The starting design is an antibody Fv that sits across several loops and a helix of its target, a DUF3168 domain-containing protein.

Target sequence: MVDPNVLADLLLAKLRSLPDIGARVYDGLVPERVPEAGGYIRPYIAFHAGLAADLPGERDLTGLVDVTVADWSPQTTVVGPDARICRIAAQQVTAALTNLPIGGGWLMPDPDAFRVTRPLPDTQATPARAYLPLQWRLITN

Starting design: VH: EVQLVESGGGLVQPGKSLKLSCEASGFTFKKYVMHWVRQAPGRGLESVAYIYYNGKETKYADAVKGRFTVSRDNAKNLLFLQMNILKSEDTAMYYCARIYYSVGYWGQGTMVTVSS VL: DIQMTQSPSSLPASLGDRVTINCQASQDVDHYLNWYQQKPGKAPKLLIYYANVRADGVPSRFSGSGSGRDSSFTISSLESEDIGSYYCQQDNKPLLTFGPGTKLEIK

In silico complex, binder last:
Amino acid sequence: MVDPNVLADLLLAKLRSLPDIGARVYDGLVPERVPEAGGYIRPYIAFHAGLAADLPGERDLTGLVDVTVADWSPQTTVVGPDARICRIAAQQVTAALTNLPIGGGWLMPDPDAFRVTRPLPDTQATPARAYLPLQWRLITN
Amino acid sequence: EVQLVESGGGLVQPGKSLKLSCEASGFTFKKYVMHWVRQAPGRGLESVAYIYYNGKETKYADAVKGRFTVSRDNAKNLLFLQMNILKSEDTAMYYCARIYYSVGYWGQGTMVTVSS
Amino acid sequence: DIQMTQSPSSLPASLGDRVTINCQASQDVDHYLNWYQQKPGKAPKLLIYYANVRADGVPSRFSGSGSGRDSSFTISSLESEDIGSYYCQQDNKPLLTFGPGTKLEIK
Repeated sequence: MVDPNVLADLLLAKLRSLPDIGARVYDGLVPERVPEAGGYIRPYIAFHAGLAADLPGERDLTGLVDVTVADWSPQTTVVGPDARICRIAAQQVTAALTNLPIGGGWLMPDPDAFRVTRPLPDTQATPARAYLPLQWRLITN
Repeated sequence: EVQLVESGGGLVQPGKSLKLSCEASGFTFKKYVMHWVRQAPGRGLESVAYIYYNGKETKYADAVKGRFTVSRDNAKNLLFLQMNILKSEDTAMYYCARIYYSVGYWGQGTMVTVSS
Repeated sequence: DIQMTQSPSSLPASLGDRVTINCQASQDVDHYLNWYQQKPGKAPKLLIYYANVRADGVPSRFSGSGSGRDSSFTISSLESEDIGSYYCQQDNKPLLTFGPGTKLEIK
């Protein structure tokens, strides 16, 4: 299994290649003041890499096929100045990352995670913004 | 309901001063930047001034720099435009606006006429 | 400041025509470009934001395209209620700036 730090770097590079929002991909730490357009925040991604590990004892019932389940589940929280722009940006990220080949596998939306399906307002933030967490899972074999 | 109501326009002689006000309601005023936009009769739209949420950052059109000052009172939900050394070229309808991505809210405007 | 230009400045058209208005910015504004409609005696109304997204309640005959320095606005089939002036407006950087406008008239 690929080093999780290498996986994180590869995914960061992919996110940073995206038009517009790729200029504002933050690895864990979002600046106190994010870049702004004409008086509202520009869309950005808060990236949380997570850790990947082999799960010992994960095999099919025959024991003859070595099925490795990678427990690498990164999160990309997409933030926009309002819910509509946040959803548009999230669709761009989803299109870019779904089936992305990475680390000998591919990324898929994580079916087992809690999912926020609509952008939520960040009631504590000024200037006003909305966010949508997207959870991913590395699928191998 | 978001409302922006401008006031303070009128007829004024060149070289004099005038202060415009805009009263905001229906939203959390202090969370938004605000704009003054003007339109001379028969002409297009021209941004005049921009003010940040906290009132500490401002920008002005070149034509009004040094003569106009934008300010805000977040406690009272008021936006102001102090217009000094008025010229005939400043004759226009003045709009208070909240311009924010998917929504643009504009007042009805207040007319300023600068004439001898 | 970012300078905005529009063409044409005046556009006579017939009902049912496809109408296109062009906008150029002096700098790259990415997708931070809006289109406004203004009826005589009224405040401007936002039609298109983020270059190509219709505002709520705006009919599907209105559309925007382009990015960077060159953008366009299209009415697919002109209706009588579409008479008015149309402005592009960048919101990439303060001070926000408008194009000079295009007056749309029914012939």

Binder residues carry the prefix H: or L: for the heavy or light chain, and target residues carry none. Numbering is sequential along each chain. The heavy chain meets the target loops around Arg33, Tyr40, Pro81 and Pro127, while the light chain reaches Asp20, the loop around Gly38 and the helix bearing Ile85. All structures and binding effects described here are computed, not measured. Each step alters the template, the best design so far.

Step 1 makes the change L:Tyr49Ile, at a framework tyrosine resting on Arg84 and Ile85. For this variant, the predicted strength of binding persists, and the template stays. Isoleucine only grazes Ile85, which suggests that the ring's packing contributes little.

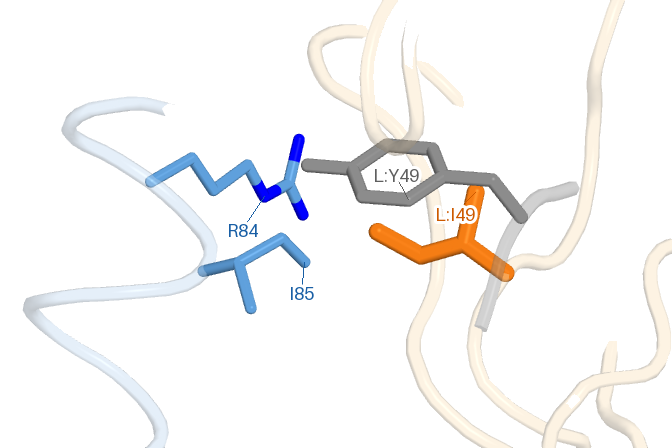
L:Tyr49Ile beside Arg84 and Ile85, with the old side chain gray, the new one orange and target residues blue. These views use one predicted model apiece and draw its polar contacts as dashes; some don't hold up in repeat predictions, and the text doesn't count them.

Step 2 tries H:Tyr52Asp in CDR-H2, where tyrosine packs against and hydrogen-bonds to Arg33 and Glu36. If this goes ahead, the template is expected to remain the better binder. No reliable pose emerges; aspartate may be too short to replace those interactions.

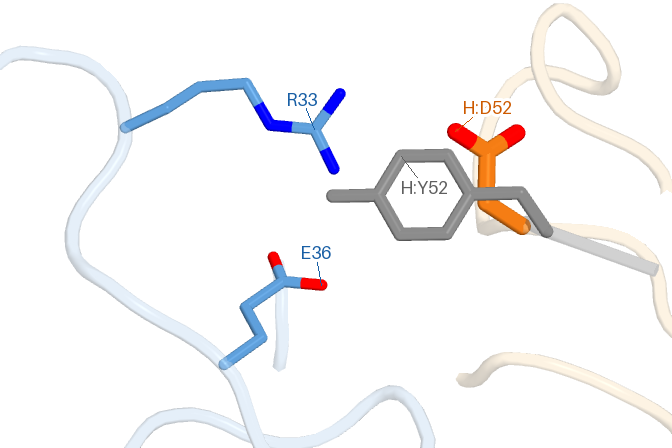
H:Tyr52Asp beside Arg33 and Glu36.

Step 3 tries L:Tyr50His in CDR-L2, where tyrosine hydrogen-bonds to Asp20 and leans on Ile85. Predicted affinity is retained, and the template stays. Histidine keeps the Ile85 contact, while both this position and L:Tyr32 lose their bonds to Asp20, which therefore seem dispensable.

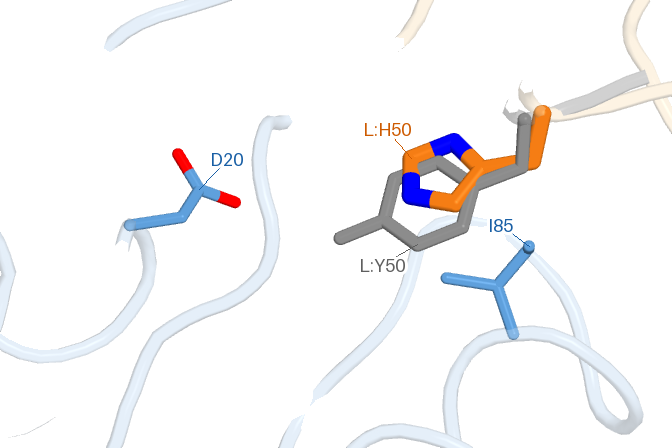
L:Tyr50His with Asp20 and Ile85.

Step 4 combines H:Tyr53Trp and L:Asp91Glu. The tyrosine lies on Thr126 and Pro127 and hydrogen-bonds to the Gly39 backbone; the aspartate bonds to Tyr40 and, backbone to backbone, to Gly38. For this variant, predicted binding strength grows, and it becomes the template.

Tryptophan keeps the packing and glutamate the backbone bond, and H:Tyr101 gains a bond to the Ile41 backbone. The bonds to Gly39 and Tyr40 disappear, as does that from L:Tyr32 to Asp20. The broader ring may cover Pro127 better, but neither change can be credited alone.

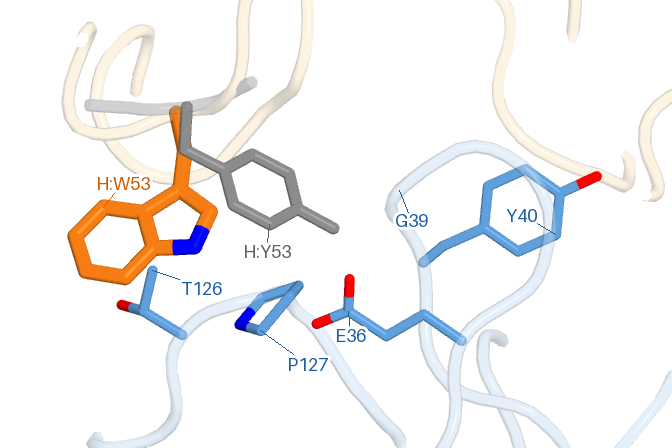
H:Tyr53Trp with Gly39, Thr126 and Pro127.

Step 5 pairs H:Ser102Phe with L:Tyr32Gln. The serine hydrogen-bonds to Asp82 through both backbone and side chain, and the tyrosine rests on Ala37 and Arg42. With these changes, the template is predicted to be by far the better binder. The variant cannot be placed confidently. Phenylalanine may crowd Asp82, though losing the light-chain ring could also matter.

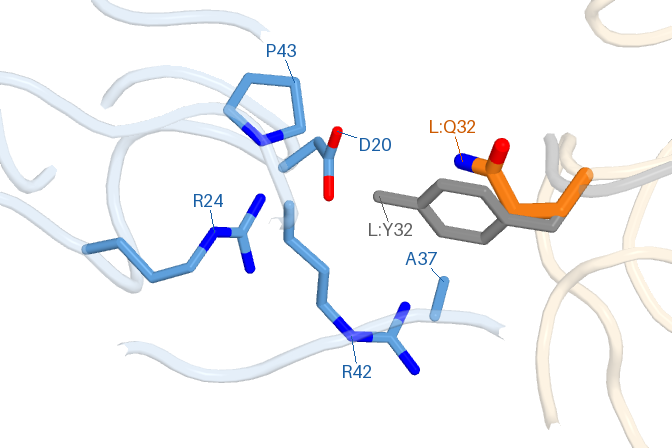
L:Tyr32Gln, laid onto the template's pose, near Ala37 and Arg42.

Step 6 tries H:Tyr100His in CDR-H3, where tyrosine touches Tyr40 and Asp82 and bonds to the backbones of Pro81 and Ala128. Predicted affinity improves, and the change joins the template. Histidine keeps the Tyr40 and Pro81 interactions. H:Lys31 gains a backbone bond to Ala128 and H:Ser102 meets Arg84, while H:Tyr101 releases Ile41. The smaller ring may let neighboring residues settle closer.

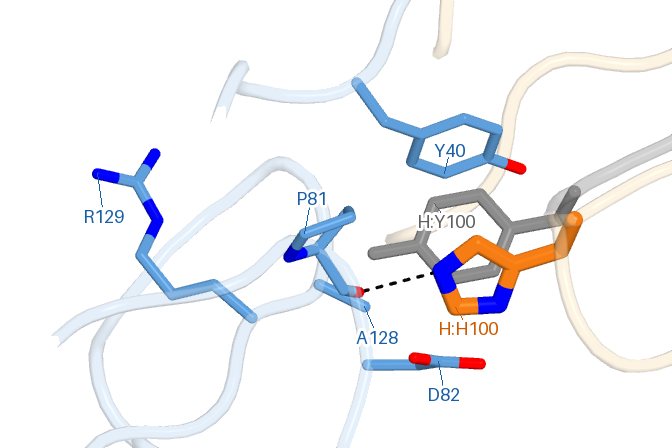
H:Tyr100His among Tyr40, Pro81, Asp82 and Ala128.

Step 7 tries H:Tyr52Glu, replacing the ring that contacts Arg33, Glu36 and now Gly39. Modelled binding strength holds level, and the template stays. Glutamate forms a salt bridge with Arg33 but approaches the like-charged Glu36, and H:Glu57 loses its own bridge to Arg33. Gain and cost plausibly cancel.

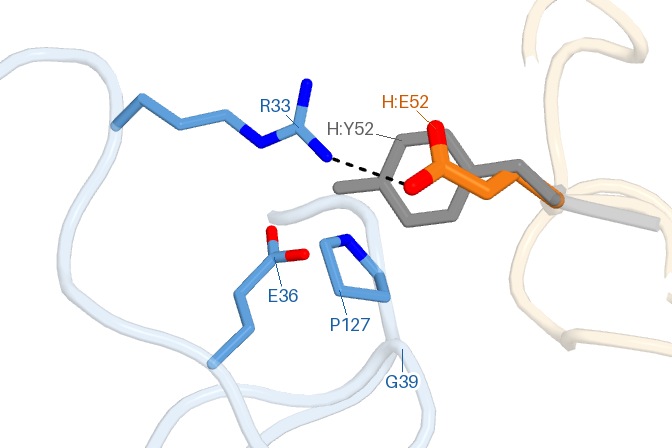
H:Tyr52Glu with Arg33, Glu36 and Gly39.

Step 8 combines H:Glu57Tyr and H:Ser102Lys. The glutamate pairs with Arg33, while the serine bonds to Asp82 and touches Arg84. If both go ahead, the template is expected to bind far better than the variant. No dependable pose is found. Removing a salt bridge and placing a long, positive side chain near Arg84 are both possible causes.

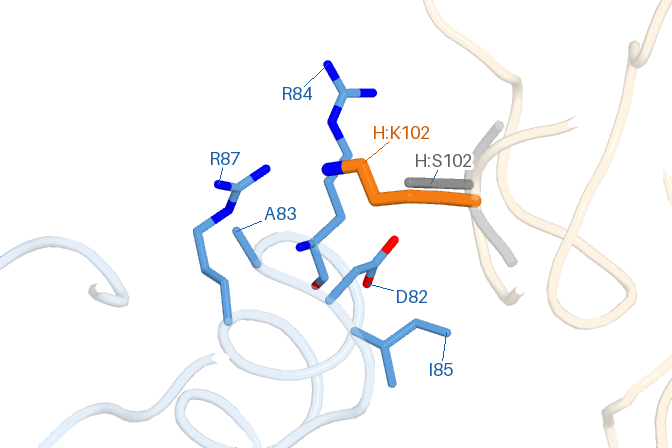
H:Ser102Lys, laid onto the template's pose, near Asp82 and Arg84.

Step 9 joins H:Tyr52Gln to H:Tyr101Leu. The first tyrosine engages Arg33 and Glu36; the second lies against Tyr40, Pro81 and Ile85 and bonds to the Ala37 backbone. Predicted affinity is diminished relative to the template. Leucine still touches Pro81 and Ile85, but glutamine finds no lasting partner and H:Glu57 loses its salt bridge. The loosened hold on Arg33 may be responsible, although the changes are not separated.

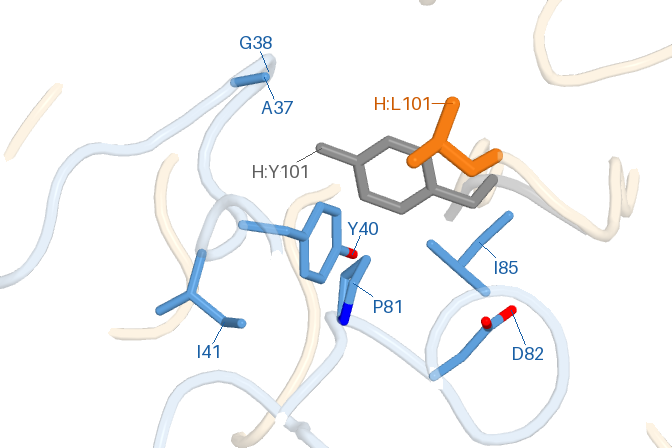
H:Tyr101Leu among Ala37, Tyr40, Pro81 and Ile85.

Step 10 combines L:Tyr50Asp, at the ring contacting Asp20 and Ile85, with L:Leu96Arg, at a leucine that just brushes Gly38. Predicted binding strength shrinks sharply, and neither change is kept. The pose is uncertain, but aspartate could repel Asp20 and forfeit the packing, and arginine may lack room.

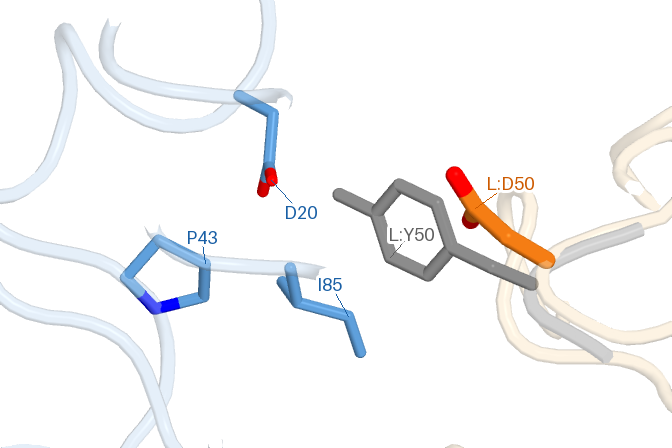
L:Tyr50Asp, laid onto the template's pose, near Asp20 and Ile85.

Step 11 pairs H:Tyr50Met with H:Tyr101Asp. The former tyrosine covers Gly39, and the latter Tyr40, Pro81 and Ile85. If these go ahead, the template is predicted to remain much the better binder. Methionine shifts to Gly38, and aspartate scarcely reaches Tyr40 and Asp82. H:Tyr32 and H:Val33 let go of Tyr40, while the light chain gains contacts at Asp82 and Arg84. A carboxylate probably suits the largely nonpolar patch beside Asp82 poorly, though methionine may share the blame.

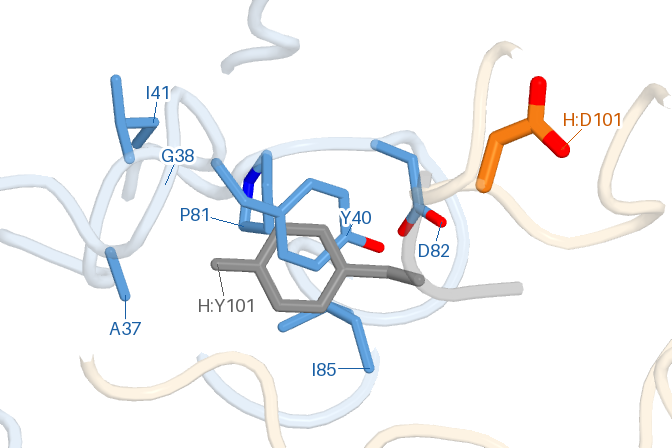
H:Tyr101Asp among Tyr40, Pro81, Asp82 and Ile85.

Step 12 tries H:Val33Met in CDR-H1, where valine sits against Gly39 and Tyr40 and its backbone bonds to Tyr40. Computed affinity is greatly diminished, so valine stays. Methionine preserves these interactions, but H:Tyr50 comes off Gly39. Crowding is possible, though the contacts hardly explain so large an effect.

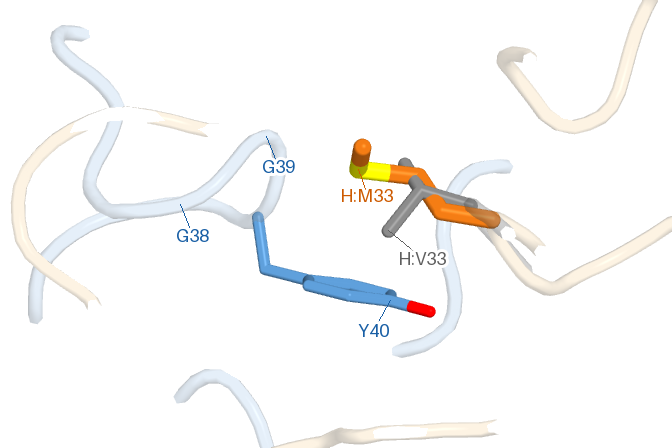
H:Val33Met beside Gly38, Gly39 and Tyr40.

Step 13 tries L:Tyr50Lys, again replacing the ring between Asp20 and Ile85. For this variant, predicted binding weakens, and the template stays. Lysine forms a salt bridge with Asp20 and H:Lys31 gains a bond to the Asp122 backbone, but the packing on Ile85 is gone. Taken with the tolerated histidine, this suggests that covering Ile85 matters more than pairing with Asp20.

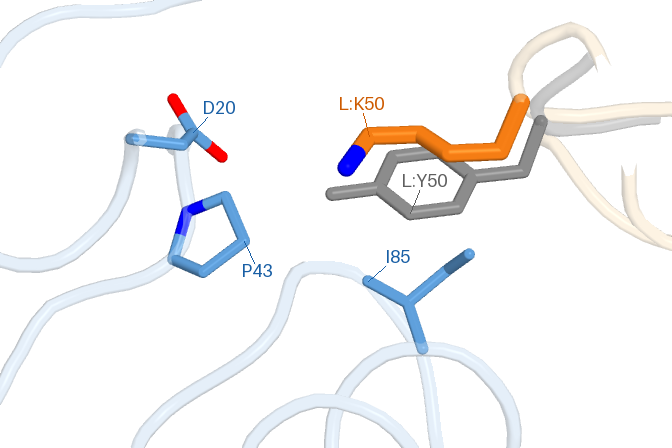
L:Tyr50Lys with Asp20, Pro43 and Ile85.

Step 14 tries L:Pro94Thr in CDR-L3, where proline lightly touches Gly38. With this change, the template is expected to remain the better binder. Threonine makes no stable contact. Backbone bonds from L:Asn92 to Gly38 and H:Lys31 to Ala128 vanish, while light-chain contacts appear at Asp20 and Arg42. Proline's rigidity may serve to shape the loop.

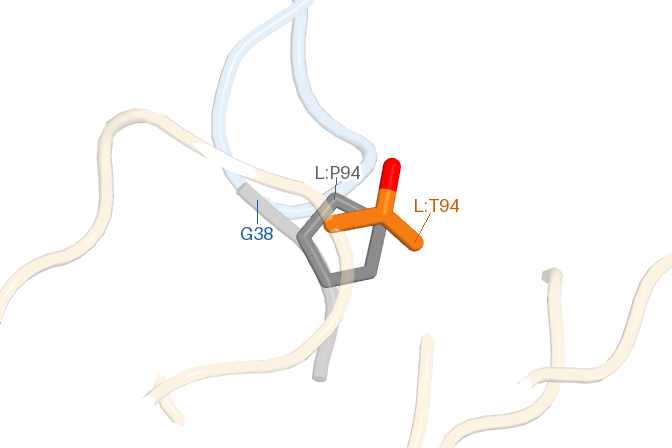
L:Pro94Thr beside Gly38.

Step 15 tries H:Tyr101Ala, at the ring that bonds to Ala37 and lies on Tyr40, Pro81 and Ile85. Predicted affinity improves, giving a new template. Alanine nestles against Tyr40, Pro81 and Asp82, and H:His100 reaches Ala128. Tyr40 trades its contacts with H:Tyr32 and H:Val33 for packing with L:Tyr32 and a hydrogen bond to L:Glu91. A small, uncharged side chain apparently lets the interface repack in a way that leucine and aspartate may not.

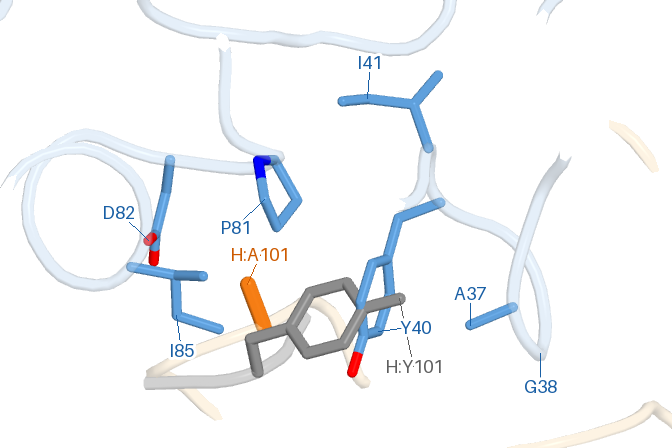
H:Tyr101Ala among Tyr40, Pro81, Asp82 and Ile85.

Step 16 combines H:Tyr52Arg, at the ring engaging Arg33 and Glu36, with L:Tyr32Phe, at the ring on Ala37, Tyr40 and Arg42. Predicted binding strength falls steeply, and the template stays. Phenylalanine packs as tyrosine does. Arginine bridges to Glu36 but lies near Arg33, and H:Lys31 no longer rests on Ala128. Repulsion between the arginines is the likelier cause, though it is not isolated.

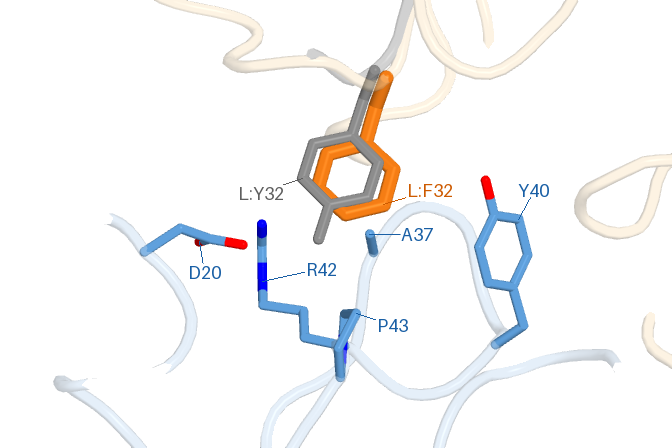
L:Tyr32Phe with Ala37, Tyr40 and Arg42.

The best design overall carries H:Tyr53Trp, H:Tyr100His, H:Tyr101Ala and L:Asp91Glu. It has a confidently modelled interface and is predicted to bind far better than the start.

Final design: VH: EVQLVESGGGLVQPGKSLKLSCEASGFTFKKYVMHWVRQAPGRGLESVAYIYWNGKETKYADAVKGRFTVSRDNAKNLLFLQMNILKSEDTAMYYCARIHASVGYWGQGTMVTVSS VL: DIQMTQSPSSLPASLGDRVTINCQASQDVDHYLNWYQQKPGKAPKLLIYYANVRADGVPSRFSGSGSGRDSSFTISSLESEDIGSYYCQQENKPLLTFGPGTKLEIK

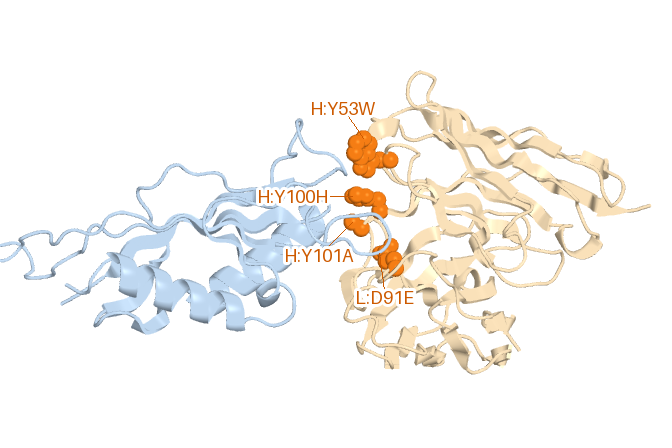
The whole final complex, with the target pale blue, the binder pale orange and the changed side chains as orange spheres.

The predictions favor a compact CDR-H3 against Tyr40, Pro81 and Asp82: a modest polar ring at H:His100, a tiny nonpolar group at H:Ala101 and a small hydrogen-bonding side chain at H:Ser102. Around it, they favor the short H:Val33 against Gly39, a ring such as L:Tyr50 on Ile85 and the rigid L:Pro94. Arg33 appears to need a partner, supplied by H:Tyr52 with H:Glu57, or about equally by H:Glu52. H:Trp53 on Pro127 and L:Glu91 by Tyr40 are supported only as a pair.

The predictions disfavor lengthening H:Val33 to methionine, shortening H:Tyr52 to aspartate and exchanging L:Tyr50 for a charged residue. Less certainly, because the changes come in pairs, they also disfavor bulk in place of H:Ser102, an acid in place of H:Ala101 and a positive charge facing Arg33.